User: The target is the RHS repeat domain-containing protein from Dyella jejuensis.

Target sequence: LNLTTSYAYDADNNLIRVTDANGNVTQYVYDQANEKIFTIDPTGAVTQHGYDADGHLTTTRGYATVLTASQLSALGNDPTIAAVSADLTPGGSDSYQQSVYDADGQVVYAIDGLGLNVTQYTYNAGGQ

Starting antibody Fv, numbered sequentially along each chain: VH: QVQLQESGPGLVKPSETLSLTCAVSGYSNSSTALWGWIRQPPGKGLEWIGSIDFRGEAYYNPSLKSRVTISVDTSKNQFSLKLSSVTAADTAVYYCAGWNILQESFENWGQGTLVTVSS VL: QSVLTQPPSVSAAPGQKVTISCSGSSSNIGGKDVSWYQQLPGTAPKRLIYDNSQRPSGIPDRFSGSKSGTSATLGITGLQTGDEADYYCGTLGGNFNAVFGGGTKLEIK

The predicted pose of the binder on its target:
């Protein structure tokens, strides 16, 4: 009879686990700079994130092969970077997105499909 | 760019503990999230010893696990290797290296340091 | 010996091409991406290829990689005397057990 969403945090106060009212668990794993590098949804789908030196999100990879229930159980409630990395099955159906930034931190290119789809952004003096 | 530098004694007596430190400096991208030790006996191939993350969670080659301890000191940007009960078979060049978790490979390597086990 | 099998040596003349094989299993190459490392004489290894076929910045396009099933291949075209080195494949096995091939010595004759 849990009718609430519950939250868990690591020692650096990063949100590492969300359990919704139906008991569905989403987990997050962070790097040393407290940037979210893995999101593991309730089905075992993993999204992996990369960042530049300024903390801008530059890459996102969605793994098409989800973690098995056995792999999810073995990760526990505070998974390590290496444990998640070891469980991943990279493949050609994985999704990729990349963002390229200018010196002002604005996105100037968005790239998906391993470079097959490129969107270029231009900005006026007001950042439009 | 990230730079890695091994340091420690180049000569260790049999049955003693080999102890090395890797200093990490410079900029690395956020995907370099584990730090590893790899060794290479003279004229032989590369052997992974173990890796550690910034939280201190370590992973070891099963063939060496009973003798190996890897630790990290995040305040100094250093990680270390201790290999106990050494024999002549542990003579090797020891490398530290950074593991890129997005590219699943050792992206950056130190120059290596030879450790000789001899009486 | 090594979990990943490579030929111990290959040789070719300048300007030619070679391939170096890396043979593994479903528990490593079959389920994980492959990387390649070049070790010039007297130096540390340098990453040459990641994600089976991707080149880090600064690696010329005459170096290529591919993977099929449980095997991977490094290709080098336009061979130069400076390519004389040892080449290692690497991948991730179970329980974050990084593994390397035994290495292949490339001789330029």
């Amino acid at each position: 009879l849990n009718l609430t969403t519950s939250y868990a945090y690591d020692a650096d106060n990063n949100l590492i686990r969300v359990t919704d009212a139906n008991g569905n668990v989403t987990q997050y794993v962070y790097d040393q700079a407290n940037e979210k590098i893995f999101t593991i949804d309730p089905t075992g789908a993993v999204t992996q994130h990369g960042y530049d030196a300024d903390g801008h999100l530059t890459t996102t990879r969605g793994y098409a092969t989800v973690l098995t229930a056995s792999q999810l159980s073995a990760l526990g409630n505070d998974p390590t970077i290496a444990a998640v990395s070891a469980d991943l099955t990279p493949g050609g159906s994985d999704s990729y997105q990349q963002s390229v930034y200018d010196a002002d931190g604005q996105v100037v290119y968005a790239i998906d499909g391993l470079g097959l789809n490129v969107t270029q952004y231009t900005y006026n003096a007001g950042g439009q | 760019q990230v730079q890695l530098q091994e340091s420690g004694p180049g000569l260790v007596k049999p049955s003693e503990t080999l102890s090395l430190t890797c200093a990490v400096s410079g900029y690395s991208n956020s995907s370099t999230a584990l730090w590893g030790w790899i060794r290479q006996p003279p004229g032989k191939g590369l052997e992974w010893i173990g890796s550690i993350d910034f939280r201190g969670e370590a992973y070891y080659n099963p063939s060496l696990k009973s003798r190996v301890t890897i630790s990290v000191d995040t305040s100094k940007n250093q990680f270390s290797l201790k290999l106990s009960s050494v024999t002549a078979a542990d003579t090797a060049v020891y490398y530290c290296a950074g593991w890129n978790i997005l590219q699943e490979s050792f992206e950056n390597w130190g120059q290596g340091t030879l450790v000789t086990v001899s009486s | 010996q090594s979990v990943l099998t490579q030929p111990p040596s290959v040789s070719a003349a300048p300007g030619q091409k070679v391939t170096i094989s890396c043979s593994g299993s479903s528990s490593n190459i079959g389920g994980k991406d492959v990387s390649w490392y070049q070790q010039l004489p007297g130096t540390a290894p340098k990453r040459l290829i990641y994600d089976n076929s991707q080149r880090p910045s600064g690696i010329p396009d005459r170096f290529s990689g591919s993977k099929s099933g449980t095997s991977a291949t490094l290709g080098i075209t336009g061979l130069q005397t400076g390519d004389e080195a040892d080449y290692y494949c690497g991948t991730l096995g179970g329980n974050f057990n990084a593994v390397f091939g035994g290495g292949t010595k490339l001789e330029i004759k």

Reply: Every structure and binding change discussed here is a computational prediction, not a measurement.

User: What does heavy E57→S do?

Reply: It is expected to enhance affinity. This CDR-H2 residue rests against target T80 as either glutamate or serine, so the contacts don't explain the gain. Removing a negative charge near target D78 may help. This variant becomes the parent.

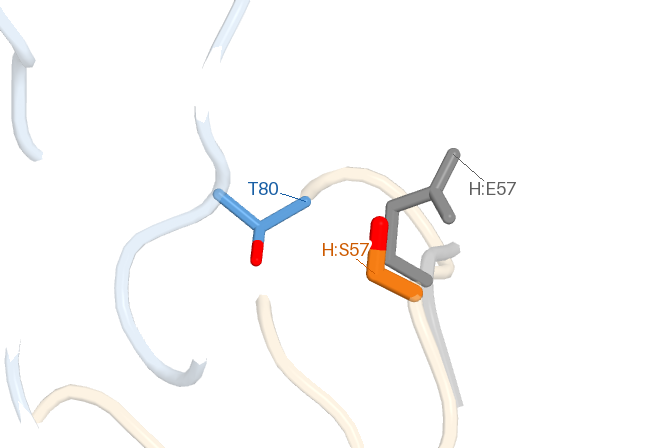
Heavy E57→S beside target T80, with the old side chain gray, the new one orange and target residues blue. Only one of the repeated predictions is pictured each time, with dashes for its possible hydrogen bonds; only those that persist from model to model count as bonds in the text.

User: What about heavy N29→I, in CDR-H1?

Reply: It underperforms badly in silico and is dropped. The asparagine has no consistent target contact, yet with isoleucine the antibody cannot be placed reliably. No lost contact accounts for that, though the loop's shape might change in this parent.

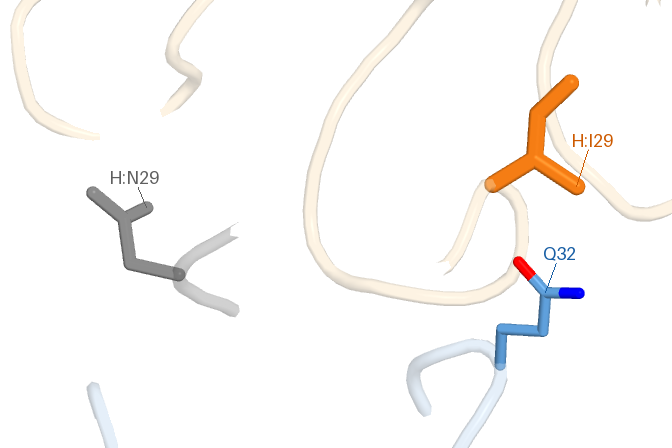
Heavy N29→I overlaid on the parent's pose, near target Q32.

User: And heavy F54→E, in CDR-H2?

Reply: This is computed to be strongly unfavorable. The phenylalanine lies against target D31, Q32 and I81, while the variant has no dependable binding mode. Glutamate gives up a broad nonpolar face and would probably repel target D31.

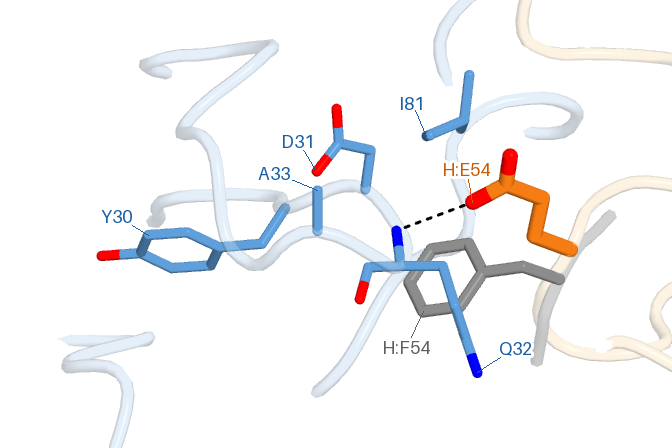
Heavy F54→E among target Y30, D31, Q32, A33 and I81.

User: How do heavy R55→Y and S57→F fare together?

Reply: They are expected to reduce affinity sharply. In the parent, heavy R55 forms a salt bridge with target D78 and a hydrogen bond to the target P79 backbone, while heavy S57 meets target T80. The variant's placement is uncertain. Lost charge or crowding by two rings could be responsible.

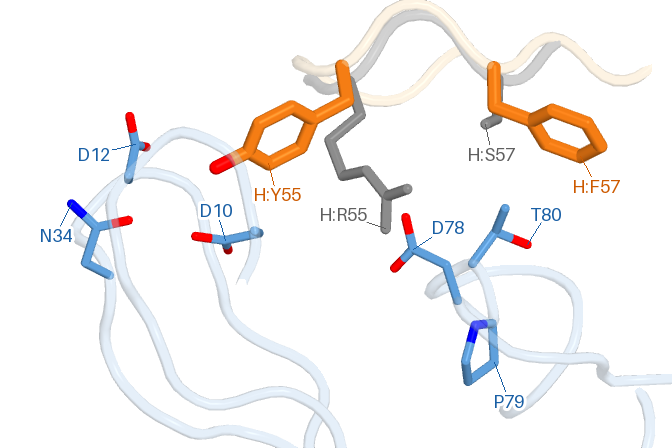
Heavy R55→Y and S57→F overlaid on the parent's pose, with target residues including D78, P79 and T80.

User: What happens with heavy Y27→R, L34→T and R55→K?

Reply: The combination underperforms by a wide margin in silico, yielding no trustworthy complex. In the parent's CDR-H1, Y27 touches target A53 and hydrogen-bonds to its backbone, and heavy L34 sits against target A82. Heavy R55 pairs with target D78. Lysine keeps that charge, whereas threonine offers less nonpolar surface than leucine, but the effects can't be separated here.

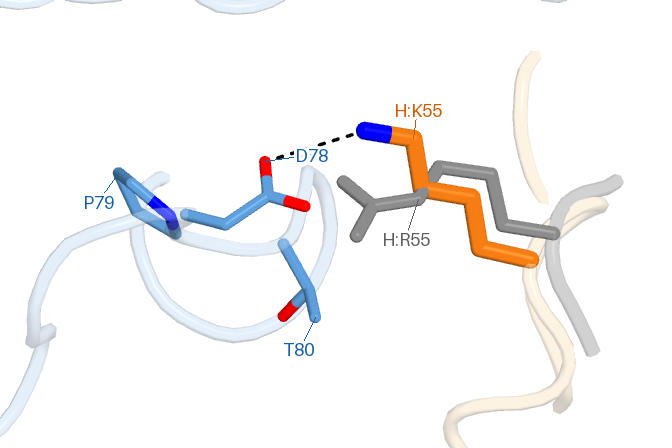
Heavy R55→K beside target D78, P79 and T80.

User: What about heavy F54→V?

Reply: It is expected to reduce affinity greatly, and the model finds no convincing arrangement. Valine is nonpolar but probably too short to span target D31, Q32 and I81 as the ring does. Hydrophobicity alone seems insufficient.

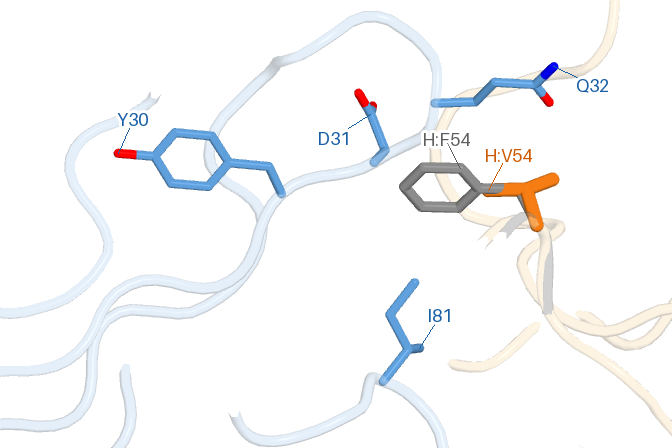
Heavy F54→V overlaid on the parent's pose, near target Y30, D31, Q32 and I81.

User: And heavy S57→G and L102→I with light F96→V?

Reply: That set is computed to be highly unfavorable. Heavy G57 only grazes target T80 and A82. In CDR-H3, isoleucine keeps leucine's contacts with target Q48 and T59 but trades R61 for G50. In CDR-L3, valine retains target A86 and loses A82. Elsewhere, heavy S30 lets go of target Y51, and light K32 loses its hydrogen bond to the target S85 backbone. Several small losses may add up.

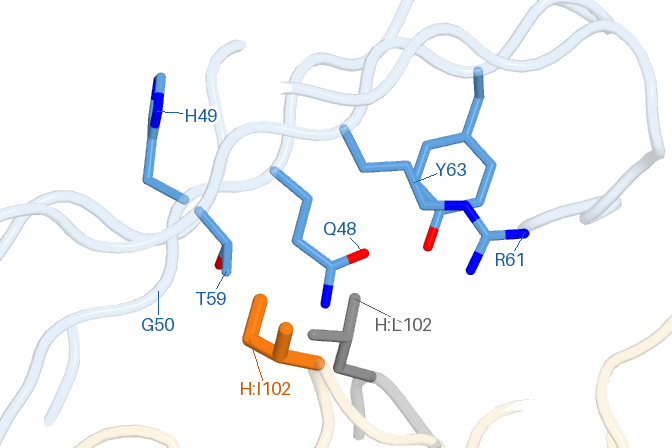
Heavy L102→I among target residues including Q48, G50, T59 and R61.

User: What does heavy S57→G do alone?

Reply: It is computed to be about neutral, so the parent keeps serine. Contact with target T80 thins, heavy Y59 loses its hydrogen bond to that residue, and light K32 releases target S85 and A86. New hydrogen bonds from heavy D53 and R55 to the target backbone at A82 and D78, respectively, may compensate. The previous variant's decline therefore probably involves its other substitutions.

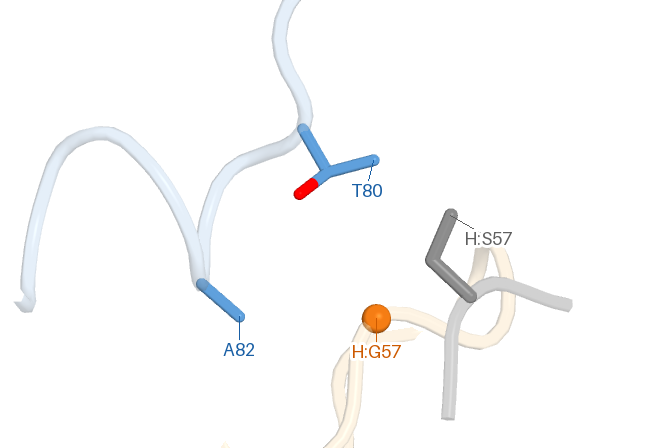
Heavy S57→G beside target T80 and A82.

User: How about heavy F54→W with light F96→L?

Reply: In silico, the pair underperforms severely, with no reliable bound structure. Tryptophan may be too bulky for phenylalanine's place against target D31, Q32 and I81, and leucine may cover target A82 and A86 less well than the light chain's ring. Either or both could matter.

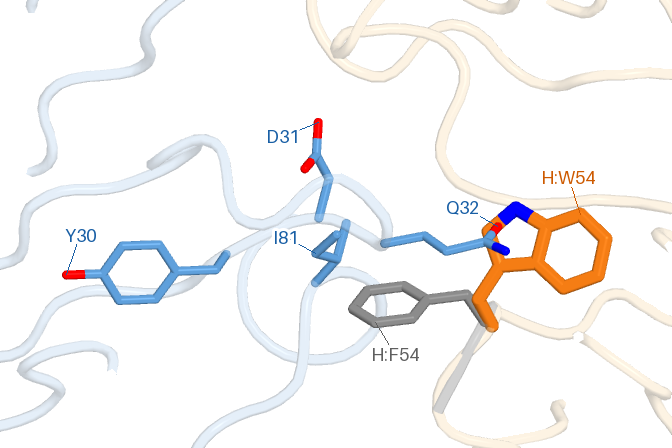
Heavy F54→W near target Y30, D31, Q32 and I81.

User: And heavy Y27→N with R55→K?

Reply: This variant outperforms the parent in silico and replaces it. The contacts don't show why: heavy N27 only brushes target A53, without tyrosine's hydrogen bond, and heavy K55 scarcely reaches target D78, where arginine made a salt bridge. Lysine is evidently tolerated here, which suggests that its earlier combination suffers from heavy Y27→R or L34→T.

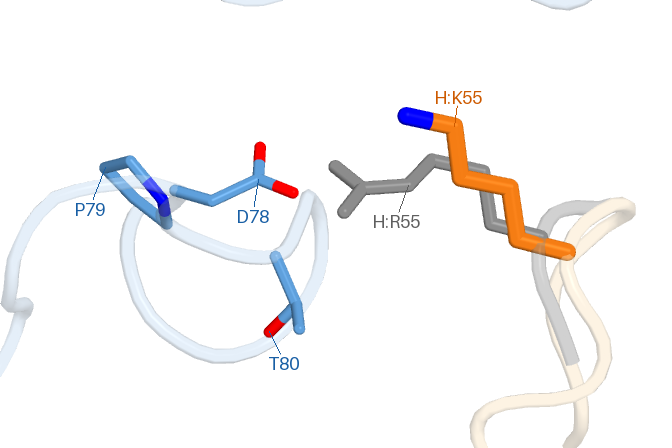
Heavy R55→K with target D78, P79 and T80.

User: What comes of heavy N29→I, Y59→L and E104→M?

Reply: Together they are expected to enhance affinity, and all three pass into the parent. Heavy position 29 goes from skimming target Y51 to resting on target A33. In CDR-H2, L59 gives up tyrosine's hydrogen bond to target T80 but covers A86 as well as A82. In CDR-H3, glutamate hardly met target S85, L88 and P90, whereas methionine nestles against Y63, L88 and P90, a patch that plausibly suits a flexible nonpolar chain.

Heavy D53 also gains contact with target I81 and hydrogen bonds to the I81 and A82 backbone, while light K32 loses its bond to target S85 and light F96 leaves target A82. No single substitution can take the credit. Since heavy N29→I fares poorly alone in an earlier parent, its effect seems to depend on context.

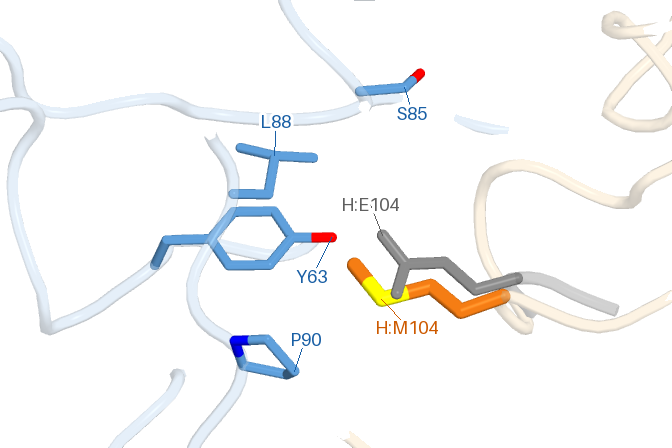
Heavy E104→M among target Y63, S85, L88 and P90.

User: What about heavy L34→T with light D51→P and F96→Y?

Reply: They are computed to be very unfavorable, leaving the binding mode unresolved. In the parent, heavy L34 covers target I81 and A82, light F96 lies on target S85 and A86, and light D51 in CDR-L2 just reaches target R61. Added hydroxyls may suit these largely nonpolar contacts poorly, or proline may distort its loop. Heavy L34→T appears in two poor variants, but neither isolates it.

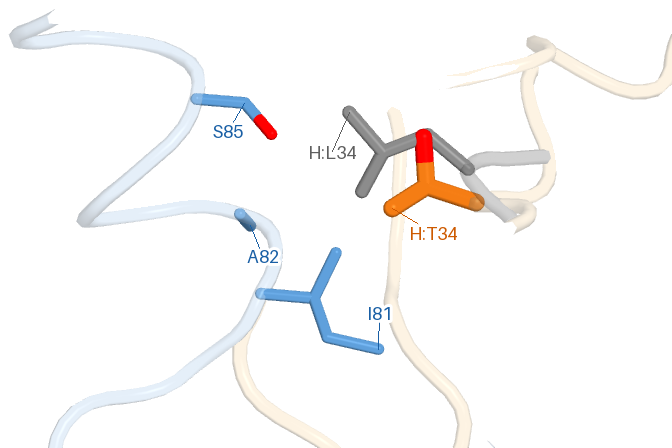
Heavy L34→T beside target I81, A82 and S85.

User: And heavy D53→L, in CDR-H2?

Reply: This substitution is expected to reduce affinity steeply. Aspartate fits against target I81 and A82 and hydrogen-bonds to their backbone, probably capping the start of the helix. Leucine's side chain cannot accept those bonds, and no credible complex emerges.

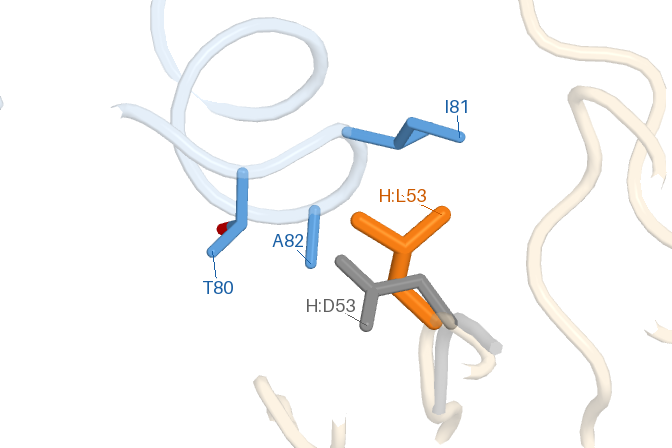
Heavy D53→L overlaid on the parent's pose, near target T80, I81 and A82.

User: How does heavy L34→W with light G31→T fare?

Reply: It underperforms heavily in silico, and its position on the target is uncertain. Tryptophan may overfill leucine's space against target I81 and A82. Light G31 in CDR-L1 makes only glancing contact with target T89 and P90, but threonine could restrict its backbone. The pairing leaves the cause open.

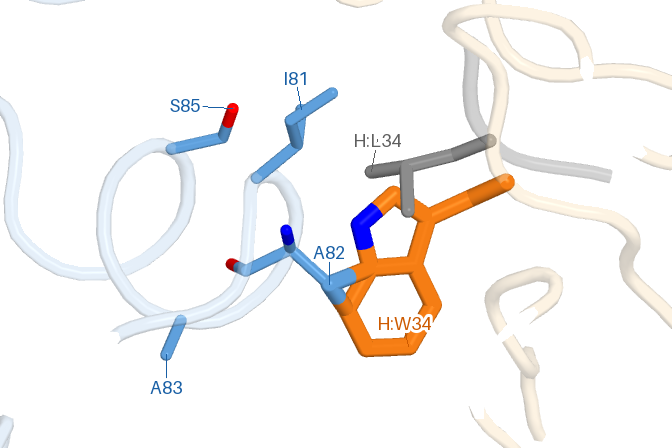
Heavy L34→W beside target I81, A82, A83 and S85.

User: Which design is best overall?

Reply: The one carrying heavy Y27→N, N29→I, R55→K, E57→S, Y59→L and E104→M, with the light chain unchanged. It far outperforms the start in silico, and its interface is predicted with confidence.

Final sequence: VH: QVQLQESGPGLVKPSETLSLTCAVSGNSISSTALWGWIRQPPGKGLEWIGSIDFKGSALYNPSLKSRVTISVDTSKNQFSLKLSSVTAADTAVYYCAGWNILQMSFENWGQGTLVTVSS VL: QSVLTQPPSVSAAPGQKVTISCSGSSSNIGGKDVSWYQQLPGTAPKRLIYDNSQRPSGIPDRFSGSKSGTSATLGITGLQTGDEADYYCGTLGGNFNAVFGGGTKLEIK

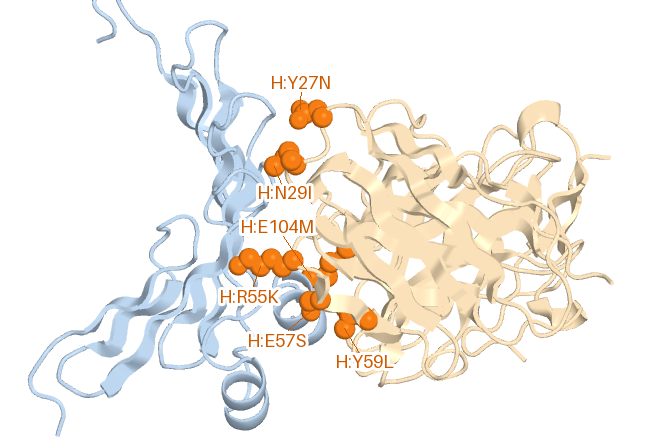
The final complex, with the target pale blue, the binder pale orange and side chains that differ from the start as orange spheres.

User: What does this target want from a binder?

Reply: The predictions favor a close fit around the target helix spanning I81 to A86: heavy D53 accepting backbone hydrogen bonds, with nonpolar cover from heavy L34, L59 and I101 and light F96. Beside it, they favor phenylalanine at heavy 54, a small polar serine at heavy 57 against target T80, and a positive charge at heavy 55, whose lysine does form a salt bridge with target D78 in the final model.

Further along, heavy L102 lies across target Q48, T59 and R61, and light D33 pairs with that arginine, though this pairing is never varied. Nonpolar side chains at heavy 29, 59 and 104 are favored as a group, with methionine reaching target Y63, L88 and P90.

The predictions argue against shrinking heavy F54 or making it acidic, and against removing the hydrogen bonds of heavy D53. More tentatively, since the evidence comes from combinations, they disfavor paired aromatics at heavy 55 and 57 and replacements for heavy L34 or light F96.